# Designing a minibinder against YkuD

The target is the L,D-TPase catalytic domain of the putative L,D-transpeptidase YkuD from Bacillus subtilis.

Target sequence: YHIAVSIGAKTLTLSLNNRVMKTYPIAVGKILTQTPTGEFYIINRQRNPGGPFGAYWLSLSKQHYGIHGTNNPASIGKAVSKGCIRMHNKDVIELASIVPNGTRVTIN

Starting binder sequence: MGWETWAKWNRELYEEAKEKGDEDAALHRAIVWGMAVFNANPNPEDPELQEVFEILIEAYKKRGDKVLEEIKESPETDKDEELYKILEKILKSQ

The predicted pose of the binder on its target:
């Protein structure tokens, strides 16, 4: 699997062997707290993490950043986060059920 | 993880922004740090929250109402809104 995040499009695309499987709407960071660009990996995960993270947390190899759910679904599709990638809770649960730790994440 | 972890991470991100001389990022991270502390413990007298208040007071003295505008745009929870109202009173008394 490969995860491609487009900050501009505010989408997360899941691919297998270069074939697009799913595309999800996301929230990304504000200009002053931008979502980091580059190549990362999912290194850890936690169901029901508490705090602002909604139903699921997926750690990126960039410290303090992750892909997670939200308690504010109206934010999805906007550049309003404090840097993390937000997904609808149903979407991050589905994504977490498909991809293992070590999955490559490209953020543009 | 919870609010305590989020507070810790945003304190660390604040310190990174300060070290880089990025005053705008440091302001945003201080606000998020304070909101996370207040969500974890909604007590205005919390010592960690008081540390954030001192940071925001100094920022307000230097930059004026831009600080209040950033705080006003940040709330996402009821506790965030409550903290914004507290901060508005503190900063406007300067």
């Amino acid at each position: 699997y490969h995860i491609a995040v487009s900050i501009g499009a505010k989408t997360l695309t899941l691919s297998l062997n270069n074939r697009v499987m799913k595309t999800y709407p996301i929230a990304v960071g504000k200009i002053l707290t931008q979502t980091p660009t580059g190549e990362f990996y999912i290194i850890n995960r936690q169901r029901n993490p508490g705090g602002p993270f909604g139903a699921y947390w997926l750690s990126l190899s960039k410290q303090h950043y992750g892909i997670h759910g939200t308690n504010n679904p109206a934010s999805i599709g906007k550049a309003v986060s404090k840097g993390c990638i937000r997904m609808h809770n149903k979407d991050v649960i589905e994504l977490a059920s498909i991809v293992p730790n070590g999955t490559r994440v490209t953020i543009n | 993880m919870g609010w305590e972890t989020w507070a810790k991470w945003n304190r660390e991100l604040y310190e990174e922004a300060k070290e880089k001389g990025d005053e705008d990022a440091a302001l945003h991270r201080a606000i998020v740090w304070g909101m996370a502390v207040f969500n974890a413990n909604p007590n205005p007298e919390d010592p960690e929250l008081q540390e954030v208040f001192e940071i925001l007071i100094e920022a307000y003295k230097k930059r004026g109402d831009k600080v209040l505008e950033e705080i006003k745009e940040s709330p996402e929870t009821d506790k965030d809104e409550e903290l914004y109202k507290i901060l508005e009173k503190i900063l406007k008394s300067q």

All structures and binding effects here are computed rather than measured, so they may be mistaken.

## The binder around target His64 and Lys82

Q: Does the binder sacrifice binding strength with p.Trp9Thr and p.Glu76Leu?

A: Yes, much of its predicted strength is sacrificed. In the starting baseline, binder Trp9 rests against target Phe53, Trp57 and His64, while binder Glu76 forms salt bridges with target Lys82 and Arg86. The candidate cannot be placed reliably on the target. Losing the large ring, the charge or both could be responsible.

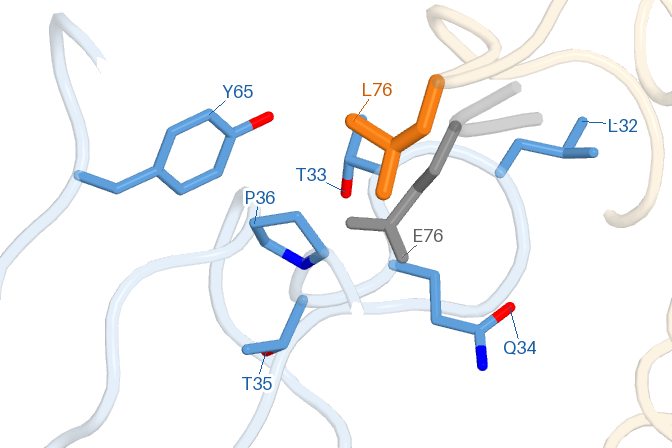
The p.Glu76Leu site near target Leu32, Thr33 and Tyr65, with the old binder overlaid on the new pose (old side chain gray, new orange, target residues blue). These views use one predicted model apiece and draw its polar contacts as dashes; a bond that most other predictions lack is treated as absent in the text.

Q: In what direction, if any, would p.Val32Thr move binding to the target?

A: Slightly upward, by prediction, and this candidate becomes the baseline. Both side chains lie against target Lys82, although binder Ser74 loses its backbone hydrogen bond to that lysine. Threonine is close to valine in shape, and its hydroxyl may better suit a charged neighbor.

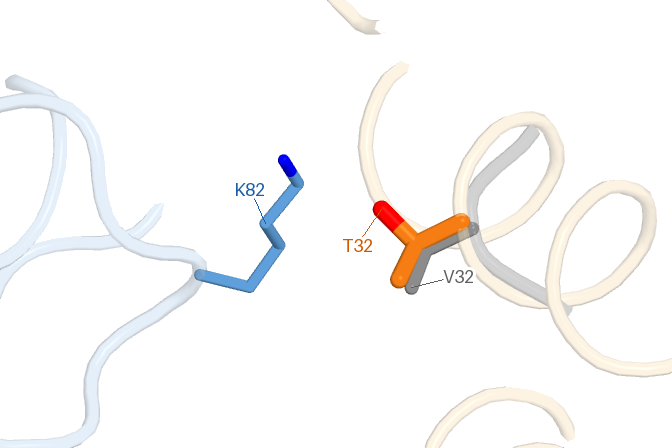
The p.Val32Thr change beside target Lys82.

Q: Would p.Ser74Asp likely compromise the binder's hold on the target?

A: Unlikely; the modelled hold stays about the same, so the baseline stands. Serine only grazes target Lys30 and Lys82, whereas aspartate forms salt bridges with both. The cost of drawing charges out of water, or an accompanying shift in the contacts of binder His28, may cancel the benefit.

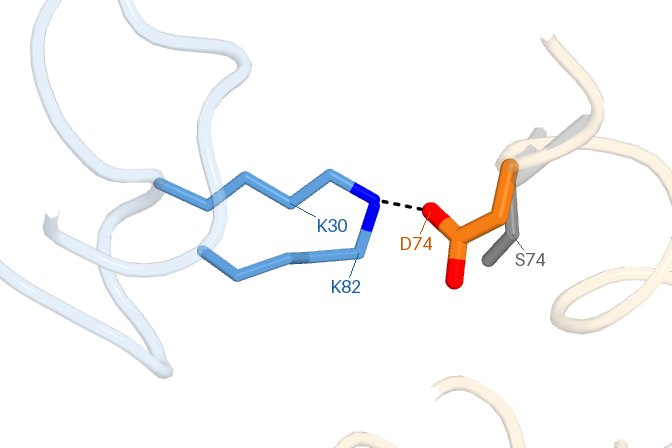
The p.Ser74Asp change with target Lys30 and Lys82.

## The target's aromatic patch

Q: Does p.Met1Tyr with p.Trp3Tyr sacrifice binding strength?

A: Yes, predicted strength falls, and neither change is kept. Binder Tyr1 retains methionine's contacts and adds a hydrogen bond to target Trp57, while binder Tyr3 still covers target Gly51 and Pro52. Elsewhere, binder Leu13 leaves target His64 and binder His28 changes partners. These contacts do not reveal which change is costly.

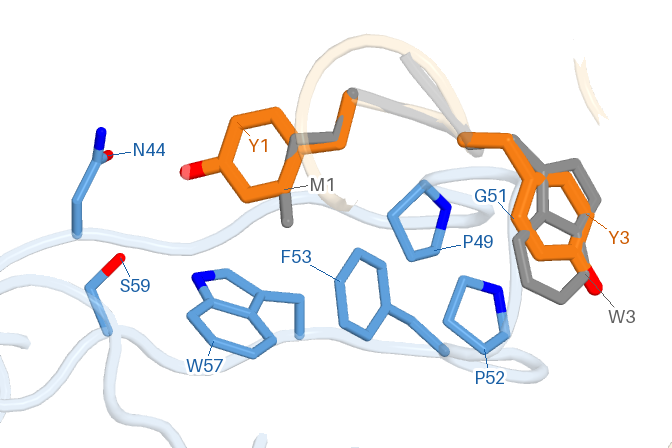
The p.Met1Tyr and p.Trp3Tyr changes among target Pro49, Gly51, Pro52, Phe53 and Trp57.

Q: In what direction, if any, would p.Trp9Phe with p.Leu87Val move binding?

A: In neither direction; computed binding stays about level, and the baseline is retained. Like the tryptophan it replaces, binder Phe9 meets target Trp57 and His64, so a smaller ring may do some of the same work. Binder position 87, in helix 5, has no lasting target contact with either side chain.

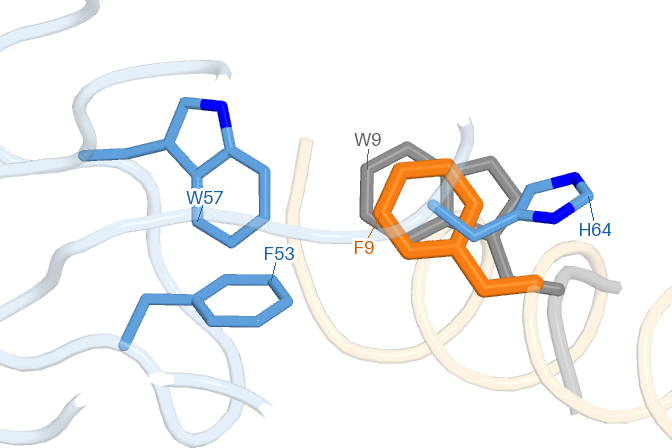
The p.Trp9Phe change beside target Phe53, Trp57 and His64.

## Binder helices 1 and 2 and their surroundings

Q: Would p.Arg29Tyr likely compromise the hold on the target?

A: Yes, a weaker hold is predicted, and the change is set aside. Binder Arg29 hydrogen-bonds to target Tyr65 and the backbone of target Lys82. Tyrosine keeps only the packing against target Thr33, suggesting that it cannot match arginine's long, flexible polar reach in this setting.

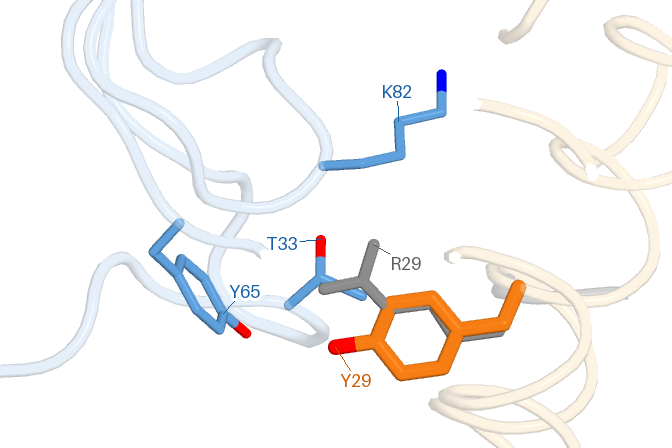
The p.Arg29Tyr change with target Thr33, Tyr65 and Lys82.

Q: Does p.Trp9Phe on its own sacrifice binding strength?

A: Yes, modelled strength drops, so binder Trp9 stays. Phenylalanine still touches target Trp57 and His64 but presumably covers them less fully. Because the same change was neutral alongside p.Leu87Val on this baseline, that partner may have compensated indirectly.

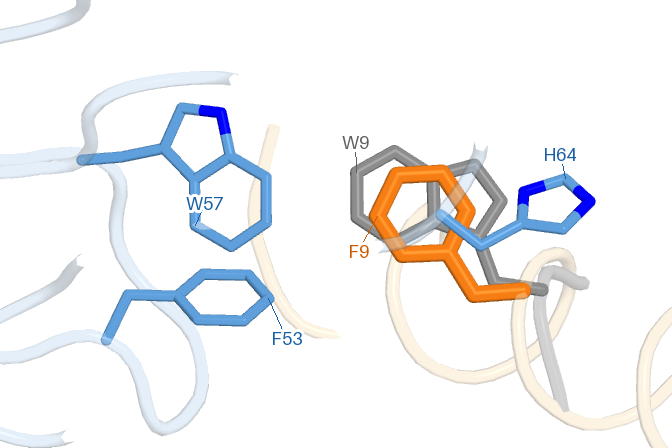
The p.Trp9Phe change facing target Phe53, Trp57 and His64.

Q: In what direction, if any, would p.Leu13Asp, p.His28Ala and p.Ser74Asp together move binding?

A: Upward, as computed, and all three enter the baseline. Binder Asp13 replaces leucine's packing against target His64 with a hydrogen bond, and binder Asp74 pairs with target Lys30 and Lys82. Binder Ala28 gives up histidine's contacts with target Lys30, Thr33 and Lys82, merely brushing target Leu32 and Thr33. Since p.Ser74Asp alone was neutral, the gain seems to need at least one of the other changes.

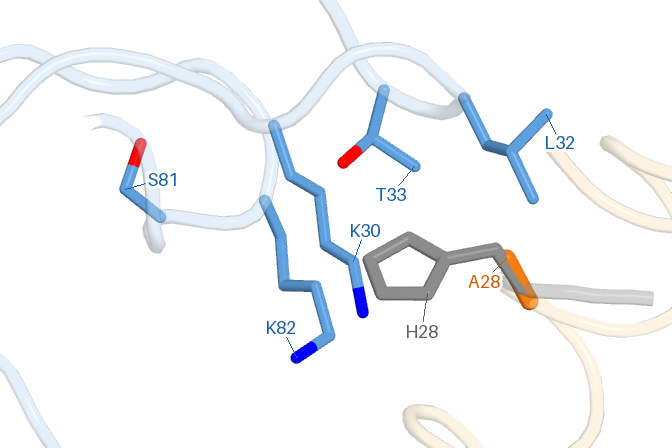
The p.His28Ala change near target Lys30, Leu32, Thr33 and Lys82.

Q: Would p.Ala25Lys likely compromise the binder's hold?

A: Unlikely; the predicted hold tightens slightly, and binder Lys25 is carried forward. Alanine and lysine both only skim target Leu32, so the contacts do not explain this small gain.

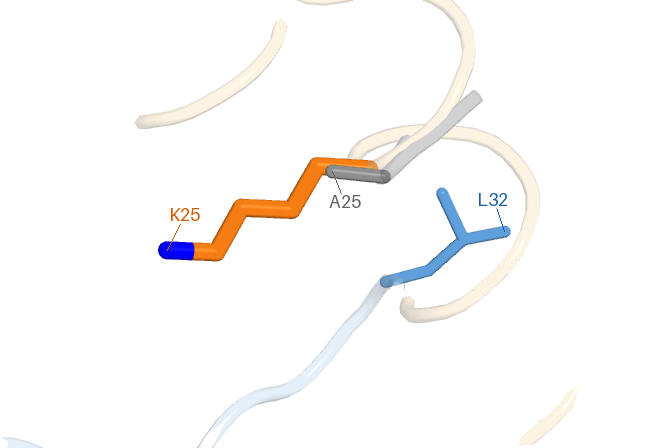
The p.Ala25Lys change next to target Leu32.

Q: Does p.Ala40Thr sacrifice binding strength?

A: No, predicted strength is roughly preserved, though the change is not adopted. Neither residue at this helix 2 position engages the target steadily. The backbone bond from binder Met1 to target Pro49 and a salt bridge from binder Glu73 to target Lys30 disappear without evident cost.

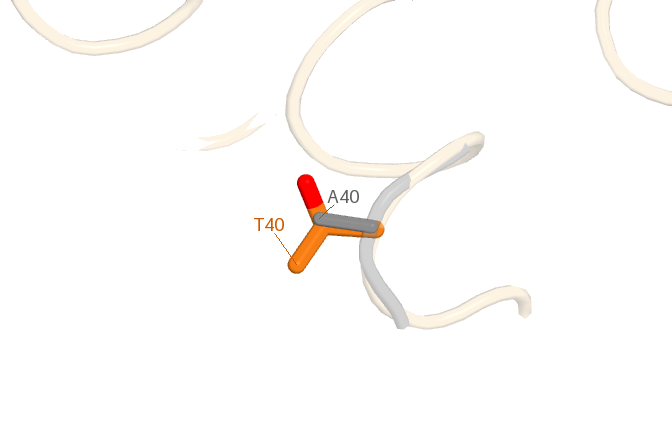
The p.Ala40Thr change, with no target residue near enough to draw.

Q: In what direction, if any, would p.Arg29Tyr with p.Asn41Asp move binding?

A: Downward in the prediction, leaving the baseline in place. Binder Tyr29 again lacks arginine's hydrogen bonds to target Tyr65 and Lys82, and binder position 41 makes no consistent contact before or after. Binder Asp74 also loses its salt bridge to target Lys82. These losses may outweigh gains such as a bridge from binder Glu70 to target Lys30.

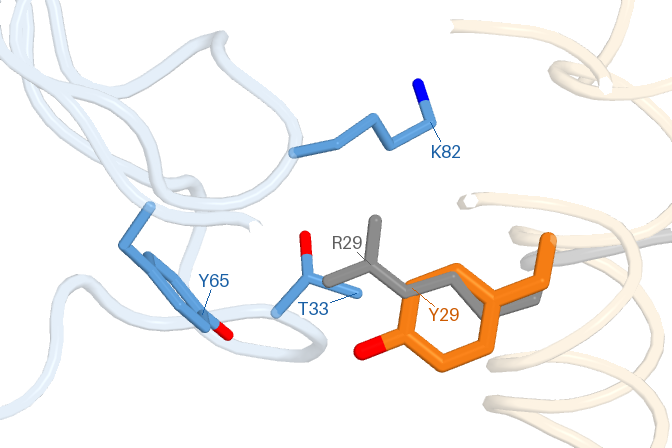
The p.Arg29Tyr change near target Thr33, Tyr65 and Lys82.

Q: Would p.Arg29Tyr with p.Pro75Val likely compromise the hold?

A: Unlikely; the hold is expected to tighten, and both changes join the baseline. Binder Tyr29 still keeps only the contact with target Thr33, but binder Thr32 now hydrogen-bonds to target Lys82 and binder Lys25 settles against target Leu32. Binder position 75 has no stable target contact either way. Removing its proline may let the loop adjust and make Tyr29 acceptable, although p.Pro75Val is not tested alone.

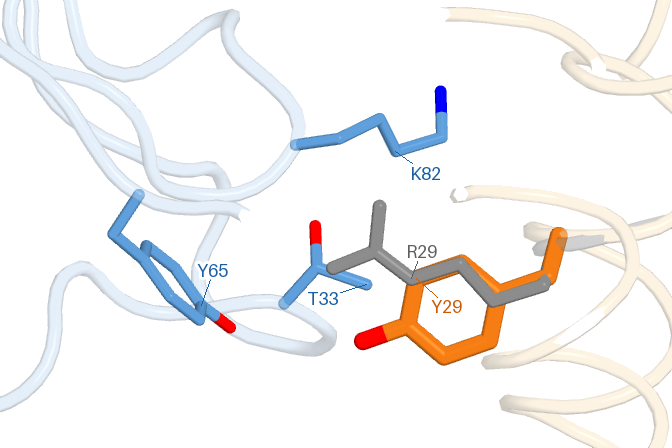
Target Thr33, Tyr65 and Lys82 around the p.Arg29Tyr change.

Q: Does combining p.Asp13Leu, p.Lys25Val and p.Thr32Val sacrifice binding strength?

A: Yes, computed strength is sacrificed, and the baseline stands. Binder Leu13 loses the hydrogen bond to target His64, and binder Val32 loses the one to target Lys82 while staying against it. Binder Val25 meets target Leu32 as lysine did. The missing polar bonds are a plausible cause, though the three changes cannot be separated here.

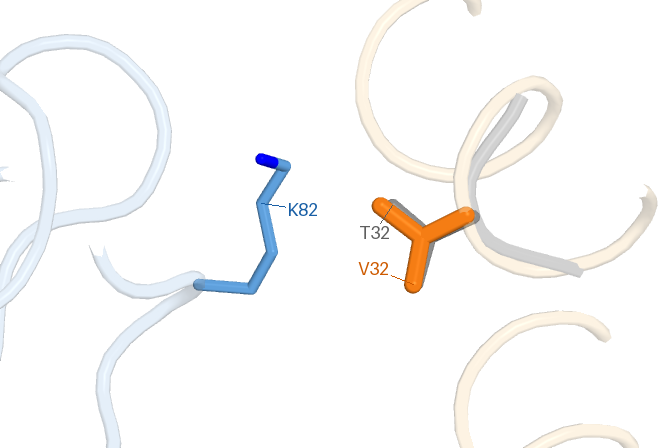
The p.Thr32Val change beside target Lys82.

## The binder's N-terminus, helix 1 and other contact sites

Q: In what direction, if any, would p.Trp6Leu, p.Glu73His and p.Asp74Tyr move binding?

A: Sharply downward, by prediction, so none is kept. Binder Leu6 still touches target Pro52, Phe53 and Lys82, with a smaller side chain. Binder Tyr74 trades the salt bridges to target Lys30 and Lys82 for packing against Lys30, to which binder His73 adds a backbone hydrogen bond. Target Lys82 switches from binder Thr32 to binder Asn10 and Asp13. Lost aromatic surface and lost charge pairing could both contribute.

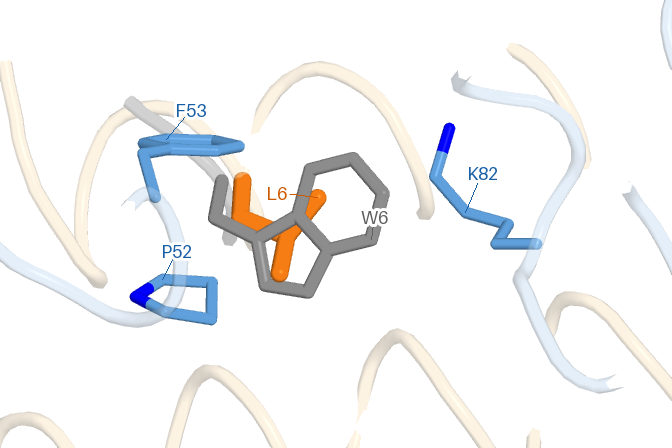
The p.Trp6Leu change with target Pro52, Phe53 and Lys82.

Q: Would p.Met1Val with p.Asp24Arg likely compromise the hold?

A: Yes, the modelled hold loosens, and the candidate is dropped. Binder Val1 stays against target Phe53 and Trp57 and gains a backbone bond to target Gln46, but binder residues 1 and 2 lose their backbone pairing with target Pro49. Binder Arg24 contacts target Leu32 as aspartate did, while binder Lys25 loses that contact. Valine's branching may disturb the terminus, or the charge reversal may be unfavorable.

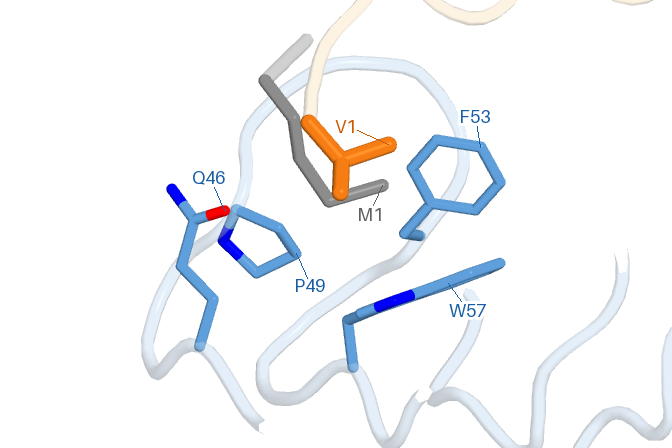
The p.Met1Val change among target Gln46, Pro49, Phe53 and Trp57.

Q: Does p.Glu12Thr sacrifice binding strength?

A: Yes, predicted strength declines, so binder Glu12 remains. Threonine still touches target His64 but loses the hydrogen bond, probably because it is too short. Binder Met1 also loses its backbone bond to target Pro49, and binder Thr32 its packing against target Lys82.

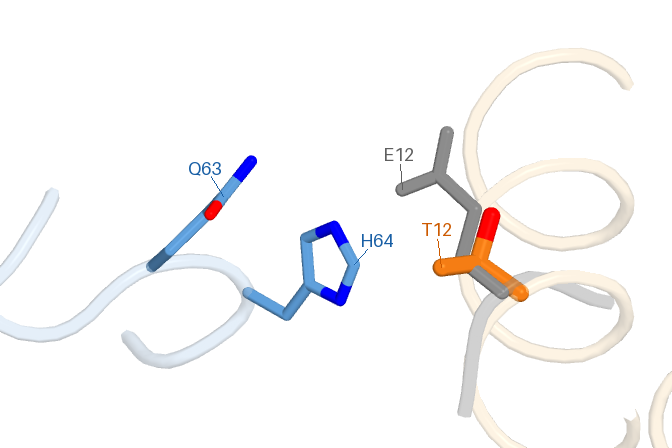
The p.Glu12Thr change near target Gln63 and His64.

Q: In what direction, if any, would p.Trp9Phe move binding from the current baseline?

A: Slightly downward, as modelled, and tryptophan is retained. Both rings meet target Trp57 and His64, with no contacts altered elsewhere. As before, tryptophan's broader surface may fit this patch better.

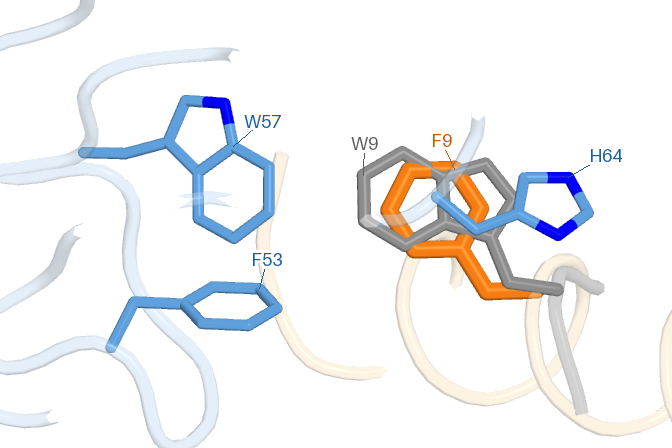
Target Phe53, Trp57 and His64 around the p.Trp9Phe change.

Q: Would p.Trp6Ile likely compromise the hold on the target?

A: Yes, the predicted hold weakens greatly, and the baseline stays. Isoleucine keeps contact with target Pro52 and Phe53 but no longer reaches target Lys82. This single change isolates the importance of binder Trp6, whose flat, electron-rich ring plausibly suits proline, phenylalanine and a positively charged lysine at once.

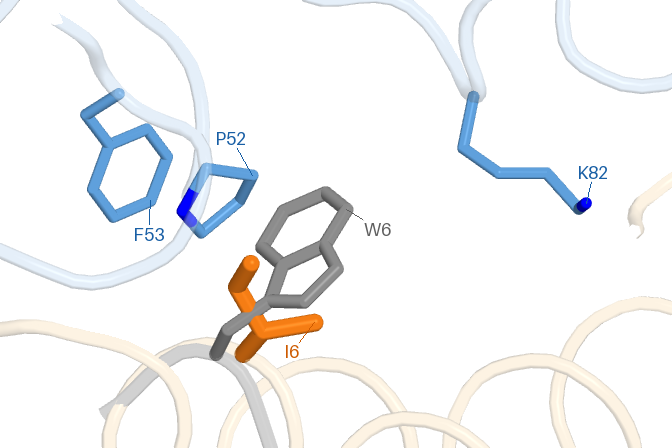
The p.Trp6Ile change beside target Pro52, Phe53 and Lys82.

## The whole interface

The best design overall carries p.Leu13Asp, p.Ala25Lys, p.His28Ala, p.Arg29Tyr, p.Val32Thr, p.Ser74Asp and p.Pro75Val. It is predicted to bind far better than the starting design, with a confidently modelled interface.

Final binder sequence: MGWETWAKWNREDYEEAKEKGDEDKALAYAITWGMAVFNANPNPEDPELQEVFEILIEAYKKRGDKVLEEIKEDVETDKDEELYKILEKILKSQ

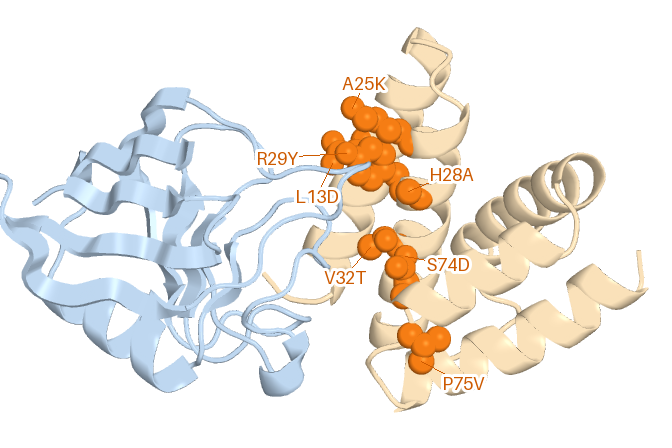
The final complex, with the target pale blue, the binder pale orange and side chains that differ from the start as orange spheres.

The predictions favor large nonpolar side chains against target Pro52, Phe53 and Trp57. Tryptophan at binder position 6 has the strongest support, and tryptophan is also preferred to phenylalanine at position 9. Binder Met1 and Trp3, and the backbone pairing with target Pro49, look worth keeping, though that evidence comes from combined changes.

Around this patch, the predictions favor polar partners: binder Glu12 and Asp13 for target His64, binder Thr32 for target Lys82, binder Asp74 for target Lys30 and Lys82, and binder Glu76 for target Arg86. Of these, only Glu12 and Thr32 show a benefit in isolation. Near target Leu32 and Thr33, binder Lys25 helps slightly, while the small Ala28 is supported only as part of a group. Binder position 29 favors arginine over tyrosine unless Val75 accompanies the tyrosine.

The predictions argue against putting an aliphatic residue in place of binder Trp6, shrinking Trp9, shortening Glu12, or assuming that an extra salt bridge or hydrogen bond will by itself improve a design.